Student: Which surface of the target does this nanobody cover?

Tutor: A mostly helical face, with adjoining loops, of a cyclic-phosphate processing receiver domain-containing protein from Alphaproteobacteria. Structures and outcomes here are all computed, and no predicted effect on binding has been tested experimentally.

Student: The target sequence is: MRIFLNDERLPPEDGKGWIIVRSVGDAITWVEANGFPVFVSFDNDLGEREPEGRCFASWLLELDMDLGDMPEDFAFYVHSQNVVAADHIRSRIDGHLAERTREKAAGRPWPPQRPREPWGRLG

The starting nanobody is: QVQLQESGGGLVQAGGSLRLSCAASGRDFILLAMGWFRQAPGKEREFVTAIRLASGRTNYADSVKGRFTISRDNAKNTAYLQMNSLKPEDTAVYYCAGIVISAGPPSEREYYWGQGTQVTVSS

Modelled complex:
């Protein structure tokens, strides 16, 4: 499933089955009900009272670190006009994907083992 | 800034039950996890339980397994701790804890604690 995250705009008319979500909260609710998407197109600025789209990107990466649910062919695009936020989203996701590739190439399981409790001793 | 509001503590006879609540509020945050720690007089603070809000995955300290149940209401950013079959050894100050993603770059994990609520179990 392909997610288009934008508070106002519509996805491209490209014949692909886009799921349109208007906020990070709506995006998270959809993923919880339907599973990890194979593609996300991110905006960042989703309204003054809403978490930014980069929070959704970070949330997806944390979910993959917890459950390993991110598809092998996961891909993304950032359609935000906010250049700083767009670079941040790309850098975070690219770094995560590179780490996953390195771990798998080294024969280590994905996701890496995490402490049973979510709170680390070195905070 | 995120604030954690705890409620539900009190005095109860051994064998009884209590339900604790912890609600997170604030701006521009996404909860990753919530849980409880406790501290009895003269002892170090210890982990009790946690829930990861995206997955619903839970963890319990061995001393509370089968008696305590953590649950969540993601719409209210709230976790609940149902404490059954309470023992005098469960007497402690119970601290809600939370892990959030803030909107700031690089969308850092931030850790928050409640003020604590007293749970007293009389024999």
């Amino acid at each position: 499933m392909r997610i288009f995250l934008n508070d106002e705009r519509l996805p491209p008319e490209d014949g692909k089955g886009w799921i349109i979500v208007r906020s990070v909260g709506d995006a998270i609710t959809w993923v919880e009900a339907n599973g990890f998407p194979v593609f996300v197109s991110f905006d960042n600025d989703l309204g003054e009272r809403e978490p930014e789209g980069r929070c959704f990107a970070s949330w997806l990466l944390e979910l993959d670190m917890d459950l390993g649910d991110m598809p092998e062919d996961f891909a993304f695009y950032v359609h935000s006009q906010n250049v700083v936020a767009a670079d941040h989203i790309r850098s975070r996701i690219d770094g995560h994907l590179a780490e996953r590739t390195r771990e798998k190439a080294a024969g280590r399981p994905w996701p890496p083992q995490r402490p049973r409790e979510p709170w680390g001793r070195l905070g | 800034q995120v604030q954690l509001q705890e409620s539900g503590g009190g005095l109860v006879q051994a064998g009884g039950s209590l339900r604790l609540s912890c609600a997170a509020s604030g701006r521009d945050f996404i909860l990753l996890a919530m849980g409880w720690f406790r501290q009895a007089p003269g002892k170090e603070r210890e982990f009790v339980t946690a829930i990861r809000l995206a997955s619903g995955r839970t963890n319990y300290a061995d001393s509370v397994k089968g008696r305590f149940t953590i649950s969540r209401d993601n719409a209210k950013n709230t976790a609940y701790l149902q404490m059954n079959s309470l023992k005098p050894e469960d007497t402690a100050v119970y601290y809600c804890a939370g892990i959030v993603i803030s909107a700031g770059p690089p969308s850092e994990r931030e850790y928050y604690w409640g003020q604590g609520t007293q749970v007293t179990v009389s024999s």

Numbering runs sequentially along each chain, without an antibody scheme. What does P106F do in the binder's CDR3?

Tutor: The proline only grazes the target's H88 and R92. The mutant ranks about level with the starting design, which stays the running best. Phenylalanine merely brushes H88, so its ring apparently finds little to hold.

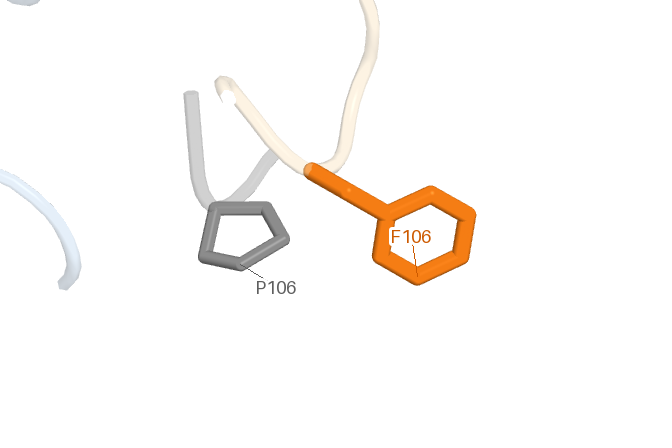
P106F, with no target residue near enough to draw; close-ups show old side chains in gray, new ones in orange and target residues in blue. Throughout, dashed lines are the polar contacts of just the one model drawn; the discussion ignores those that don't recur across predictions.

Student: What about L53G, in CDR2?

Tutor: The leucine has no lasting contact with the target. The mutation is computed to be unfavorable, and no reliable pose emerges. Contacts don't explain this, though glycine may loosen the loop.

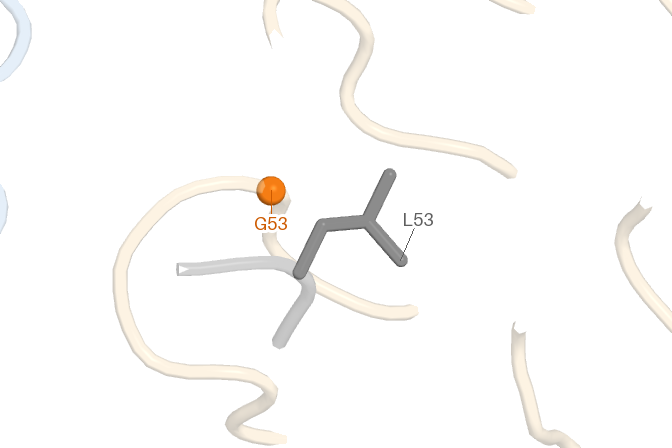
L53G, with no target residue close enough to show.

Student: And I99P, in CDR3?

Tutor: The isoleucine rests against the target's W119. This mutant ranks worse, again without a trustworthy pose. Proline may distort the backbone that positions this nonpolar contact.

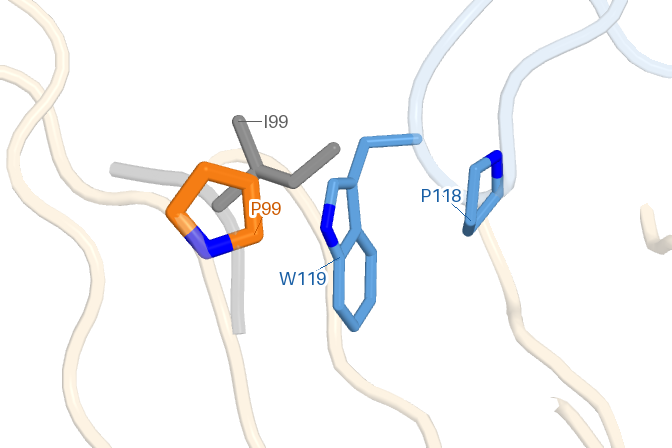
I99P beside the target's P118 and W119.

Student: What happens with A97V, nearby?

Tutor: The alanine also lies against the target's W119. The calculation shows little preference. Valine keeps that contact, so the extra bulk seems tolerated without helping.

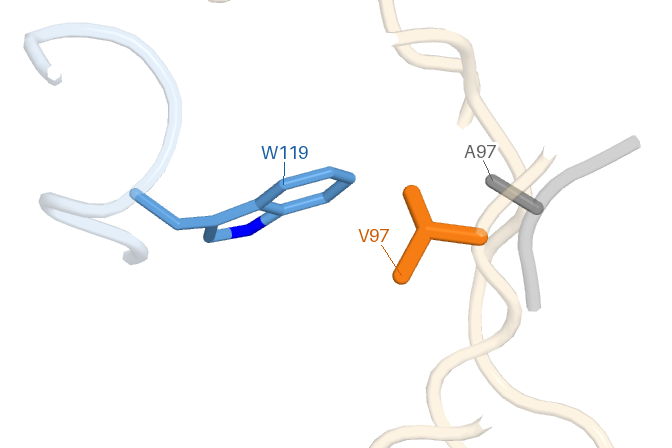
A97V with the target's W119.

Student: How does D28L fare, in CDR1?

Tutor: The aspartate hardly reaches the target's E50. Leucine is favored by the calculation, and this mutant becomes the running best. It lies along the target's loop at R49, E50 and P51, probably replacing a poorly placed negative charge with useful nonpolar contact.

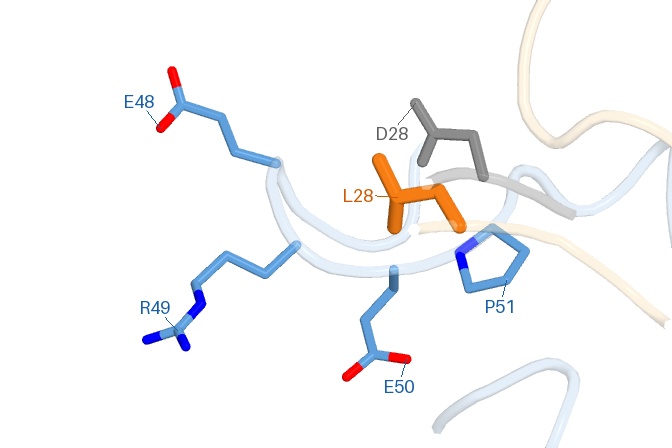
D28L along the target's E48, R49, E50 and P51.

Student: What does A103G do in CDR3?

Tutor: The alanine sits against the target's P51. The mutant ranks better and is the new running best, with D28L retained. Glycine forms a backbone-to-backbone hydrogen bond with the target's E52, perhaps because the loop can bend more freely or approach more closely. The binder's I30 picks up the target's P51, while it and the binder's S107 lose C55.

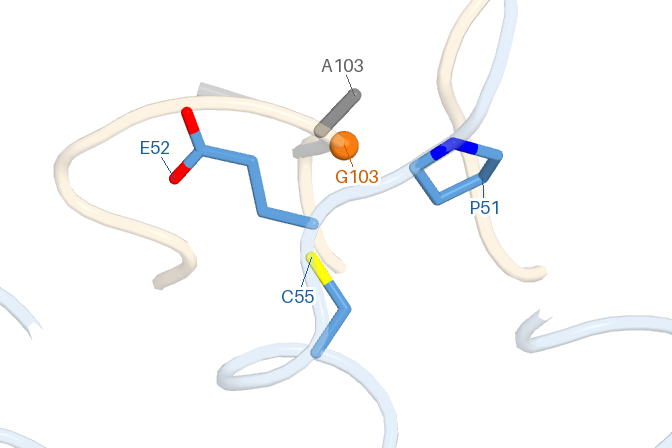
A103G near the target's P51, E52 and C55.

Student: What about I99R?

Tutor: This again replaces the isoleucine against the target's W119. It is disfavored by the calculation. Arginine makes a salt bridge with the target's E62, but the pose shifts and the binder's S107 leaves the target's R54. The new charge pair apparently cannot make up for the nonpolar fit.

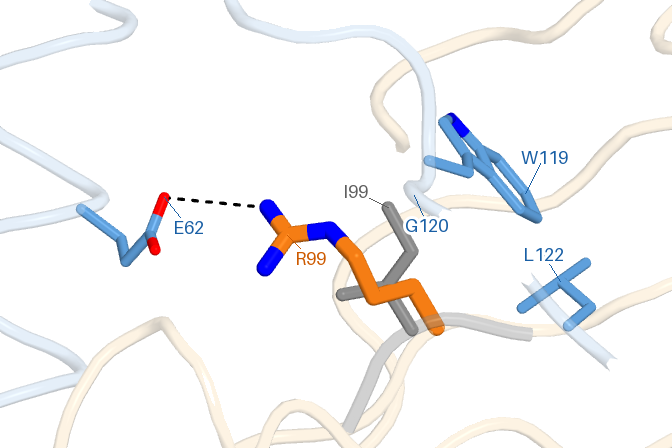
I99R with the target's E62, W119, G120 and L122.

Student: And I101W, further along CDR3?

Tutor: The isoleucine nestles against the target's C55, S58 and W59. The mutant ranks far worse. Tryptophan keeps C55 and S58 but loses W59. The binder's G103 trades its bond to the target's E52 for one to R54, and CDR1 loses contact with the target's P51 and E62. The large ring probably crowds the site and displaces its neighbors.

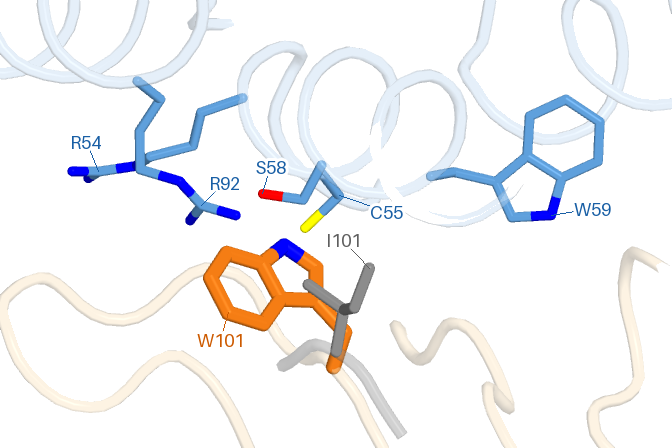
I101W among the target's R54, C55, S58, W59 and R92.

Student: What comes of R57K, in CDR2?

Tutor: The arginine forms a salt bridge with the target's D66 and a hydrogen bond to its backbone. The mutation is computed to be roughly neutral. Lysine keeps the hydrogen bond without the salt bridge.

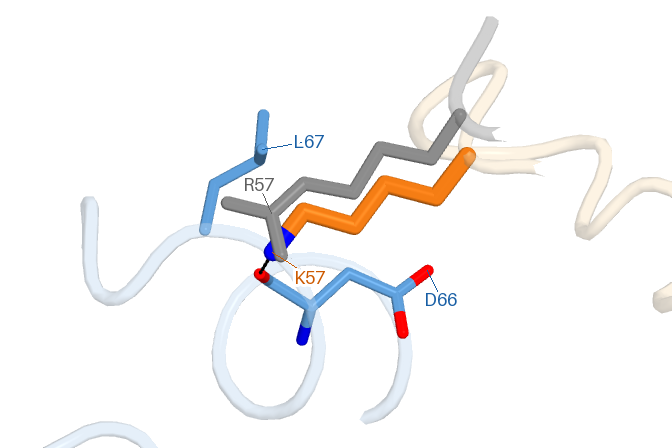
R57K beside the target's D66 and L67.

Student: And R57A?

Tutor: It replaces the same arginine at the target's D66, and the ranking again hardly moves. Alanine makes no persistent contact, so those interactions seem dispensable, perhaps because water competes for them. The running best keeps arginine.

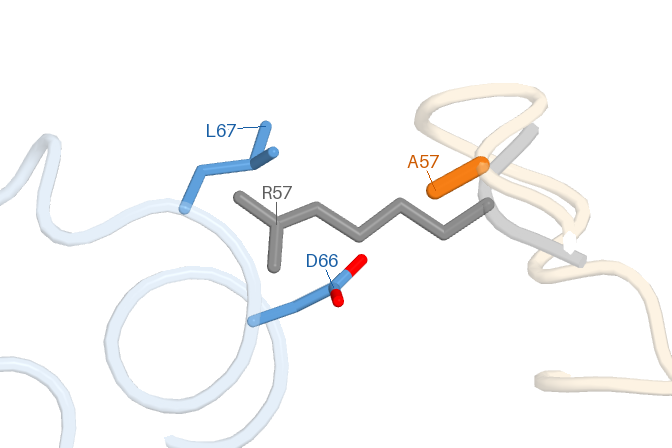
R57A beside the target's D66 and L67.

Student: What does S107A do in CDR3?

Tutor: The serine touches the target's R54, and its backbone hydrogen-bonds to R92. The mutation is computed to be favorable and joins D28L and A103G in the running best. Alanine keeps both interactions and adds contact with the target's C55 and a backbone hydrogen bond to S58. The binder's I30 also regains C55. Dropping the hydroxyl likely lets the loop settle against the helix.

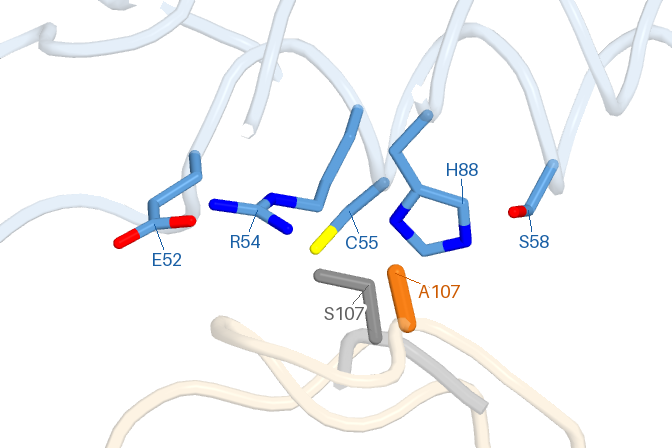
S107A with the target's E52, R54, C55, S58 and H88.

Student: How about its neighbor, E108G?

Tutor: The glutamate only skims the target's R92. The mutant ranks about the same. Glycine skims it too, and the binder's R109 rests less against the target's E62. The glutamate seems to contribute little.

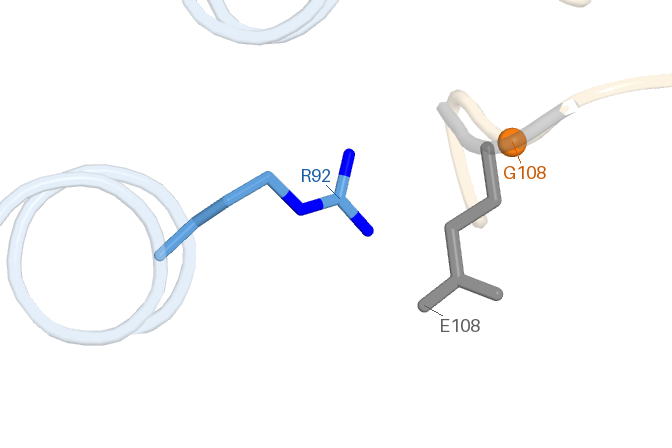
E108G near the target's R92.

Student: What happens with L32Y, in CDR1?

Tutor: The leucine leans on the target's E62. The calculation disfavors tyrosine. It keeps E62 and hydrogen-bonds to the target's D66, but CDR3 rearranges, gaining bonds to the target's R54 and H88 while losing the one to E52. The binder's I30 and I101 also lose the target's C55 and S58, respectively. The added bulk probably costs more than the new bonds return.

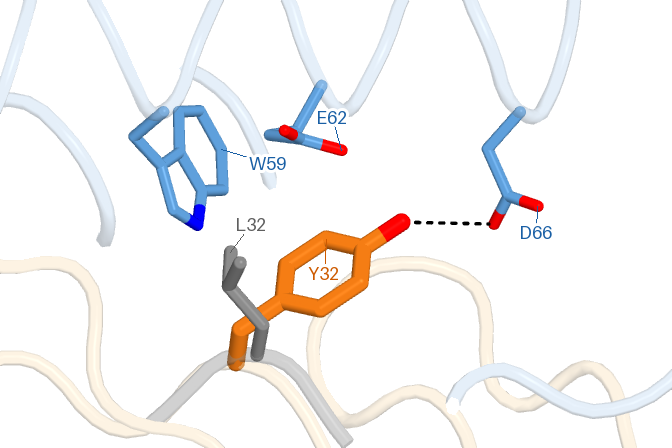
L32Y with the target's W59, E62 and D66.

Student: And P105S, in CDR3?

Tutor: The proline lies against the target's R54. This mutant ranks worse. Serine only brushes the target's E52 and R54, and the binder's A107 loses its bond to S58, among other lost contacts. Proline likely provides both a contact surface and a firm turn.

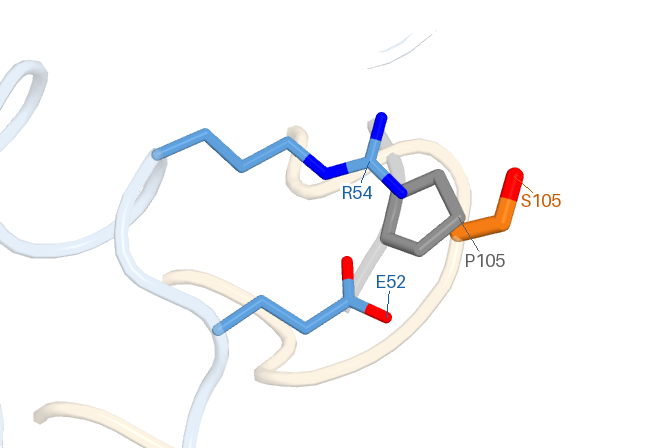
P105S near the target's E52 and R54.

Student: What about G104D?

Tutor: The glycine makes glancing contact with the target's E52 and C55. The mutation is computed to be unfavorable. Aspartate finds no stable partner, and the binder's G103 loses its bond to E52. Charge repulsion or an altered turn could be responsible.

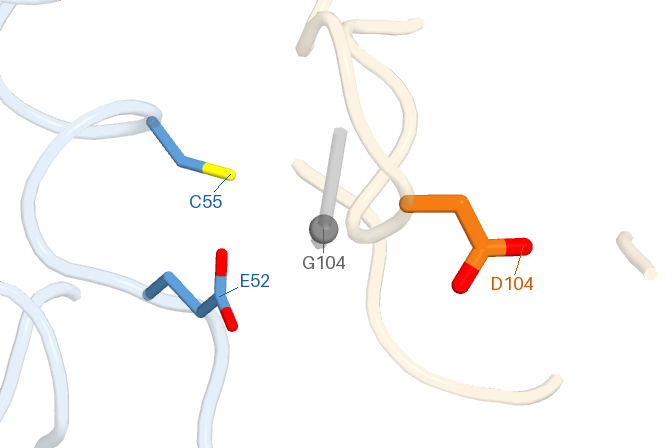
G104D near the target's E52 and C55.

Student: How does A33V fare, in CDR1?

Tutor: The alanine scarcely meets the target's W119. The calculation favors neither version. Valine does settle against W119, but more contact with that already covered ring seems to add little.

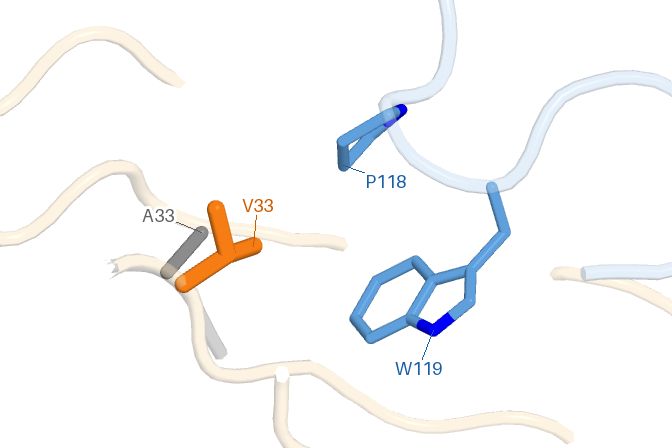
A33V beside the target's P118 and W119.

Student: And I30V?

Tutor: The isoleucine fits against the target's V24, I28 and C55. The ranking is essentially unchanged. Valine swaps the target's V24 for W59, while the binder's A107 loses C55. Either branched side chain appears to suit this nonpolar patch.

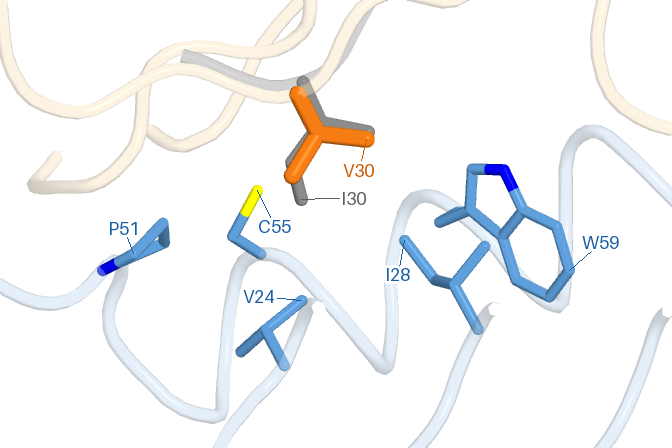
I30V among the target's V24, I28, P51, C55 and W59.

Student: What does A107D do?

Tutor: The alanine contacts the target's R54 and C55, with backbone hydrogen bonds to S58 and R92. Aspartate is disfavored by the calculation. It retains only a faint touch on R92. The binder's E108 gains hydrogen bonds to the target's S58 and H88, but its I30, P105 and R109 lose contacts. Despite the nearby arginines, this spot seems to prefer something small and nonpolar.

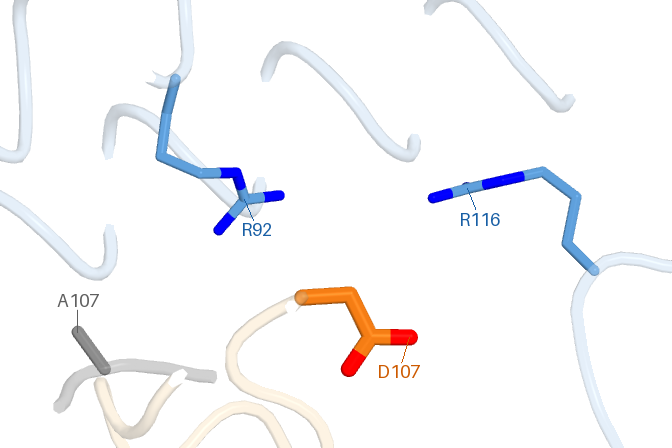
A107D with the target's R92 and R116.

Student: Which design is best overall?

Tutor: The one carrying D28L, A103G and S107A. It ranks far better than the start, and its interface is predicted with confidence.

Its sequence is: QVQLQESGGGLVQAGGSLRLSCAASGRLFILLAMGWFRQAPGKEREFVTAIRLASGRTNYADSVKGRFTISRDNAKNTAYLQMNSLKPEDTAVYYCAGIVISGGPPAEREYYWGQGTQVTVSS

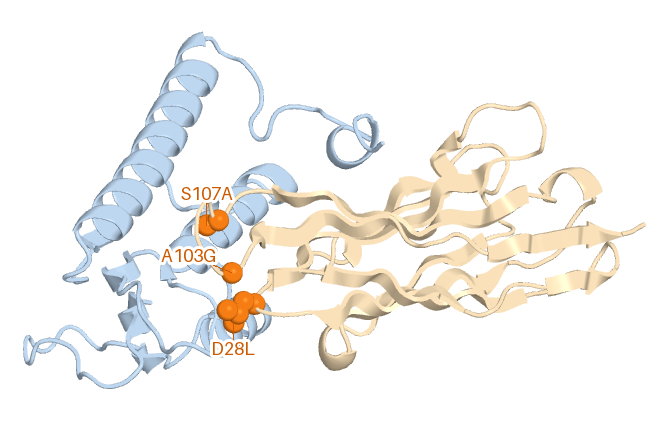
The final complex, with the target pale blue, the binder pale orange and side chains that differ from the start as orange spheres.

Student: So what does this target want from a binder?

Tutor: The predictions favor compact nonpolar side chains: leucine at binder position 28 along the target's R49 to P51, isoleucine or valine at 30, leucine at 32 against the target's E62, isoleucine at 99 on W119, and isoleucine at 101 against C55, S58 and W59. In CDR3 they favor glycines at 103 and 104, proline at 105 and alanine at 107, which appear to let the backbone bond to the target's E52, S58 and R92. The binder's R52 and R109 pair with the target's D66 and E62, though neither is varied here, while its R57 seems optional.

The predictions argue against the larger aromatics tried at binder positions 32 and 101, proline or arginine at 99, aspartate at 104 or 107, serine at 105 and glycine at 53. A new hydrogen bond or salt bridge tends not to pay when it disturbs the surrounding fit.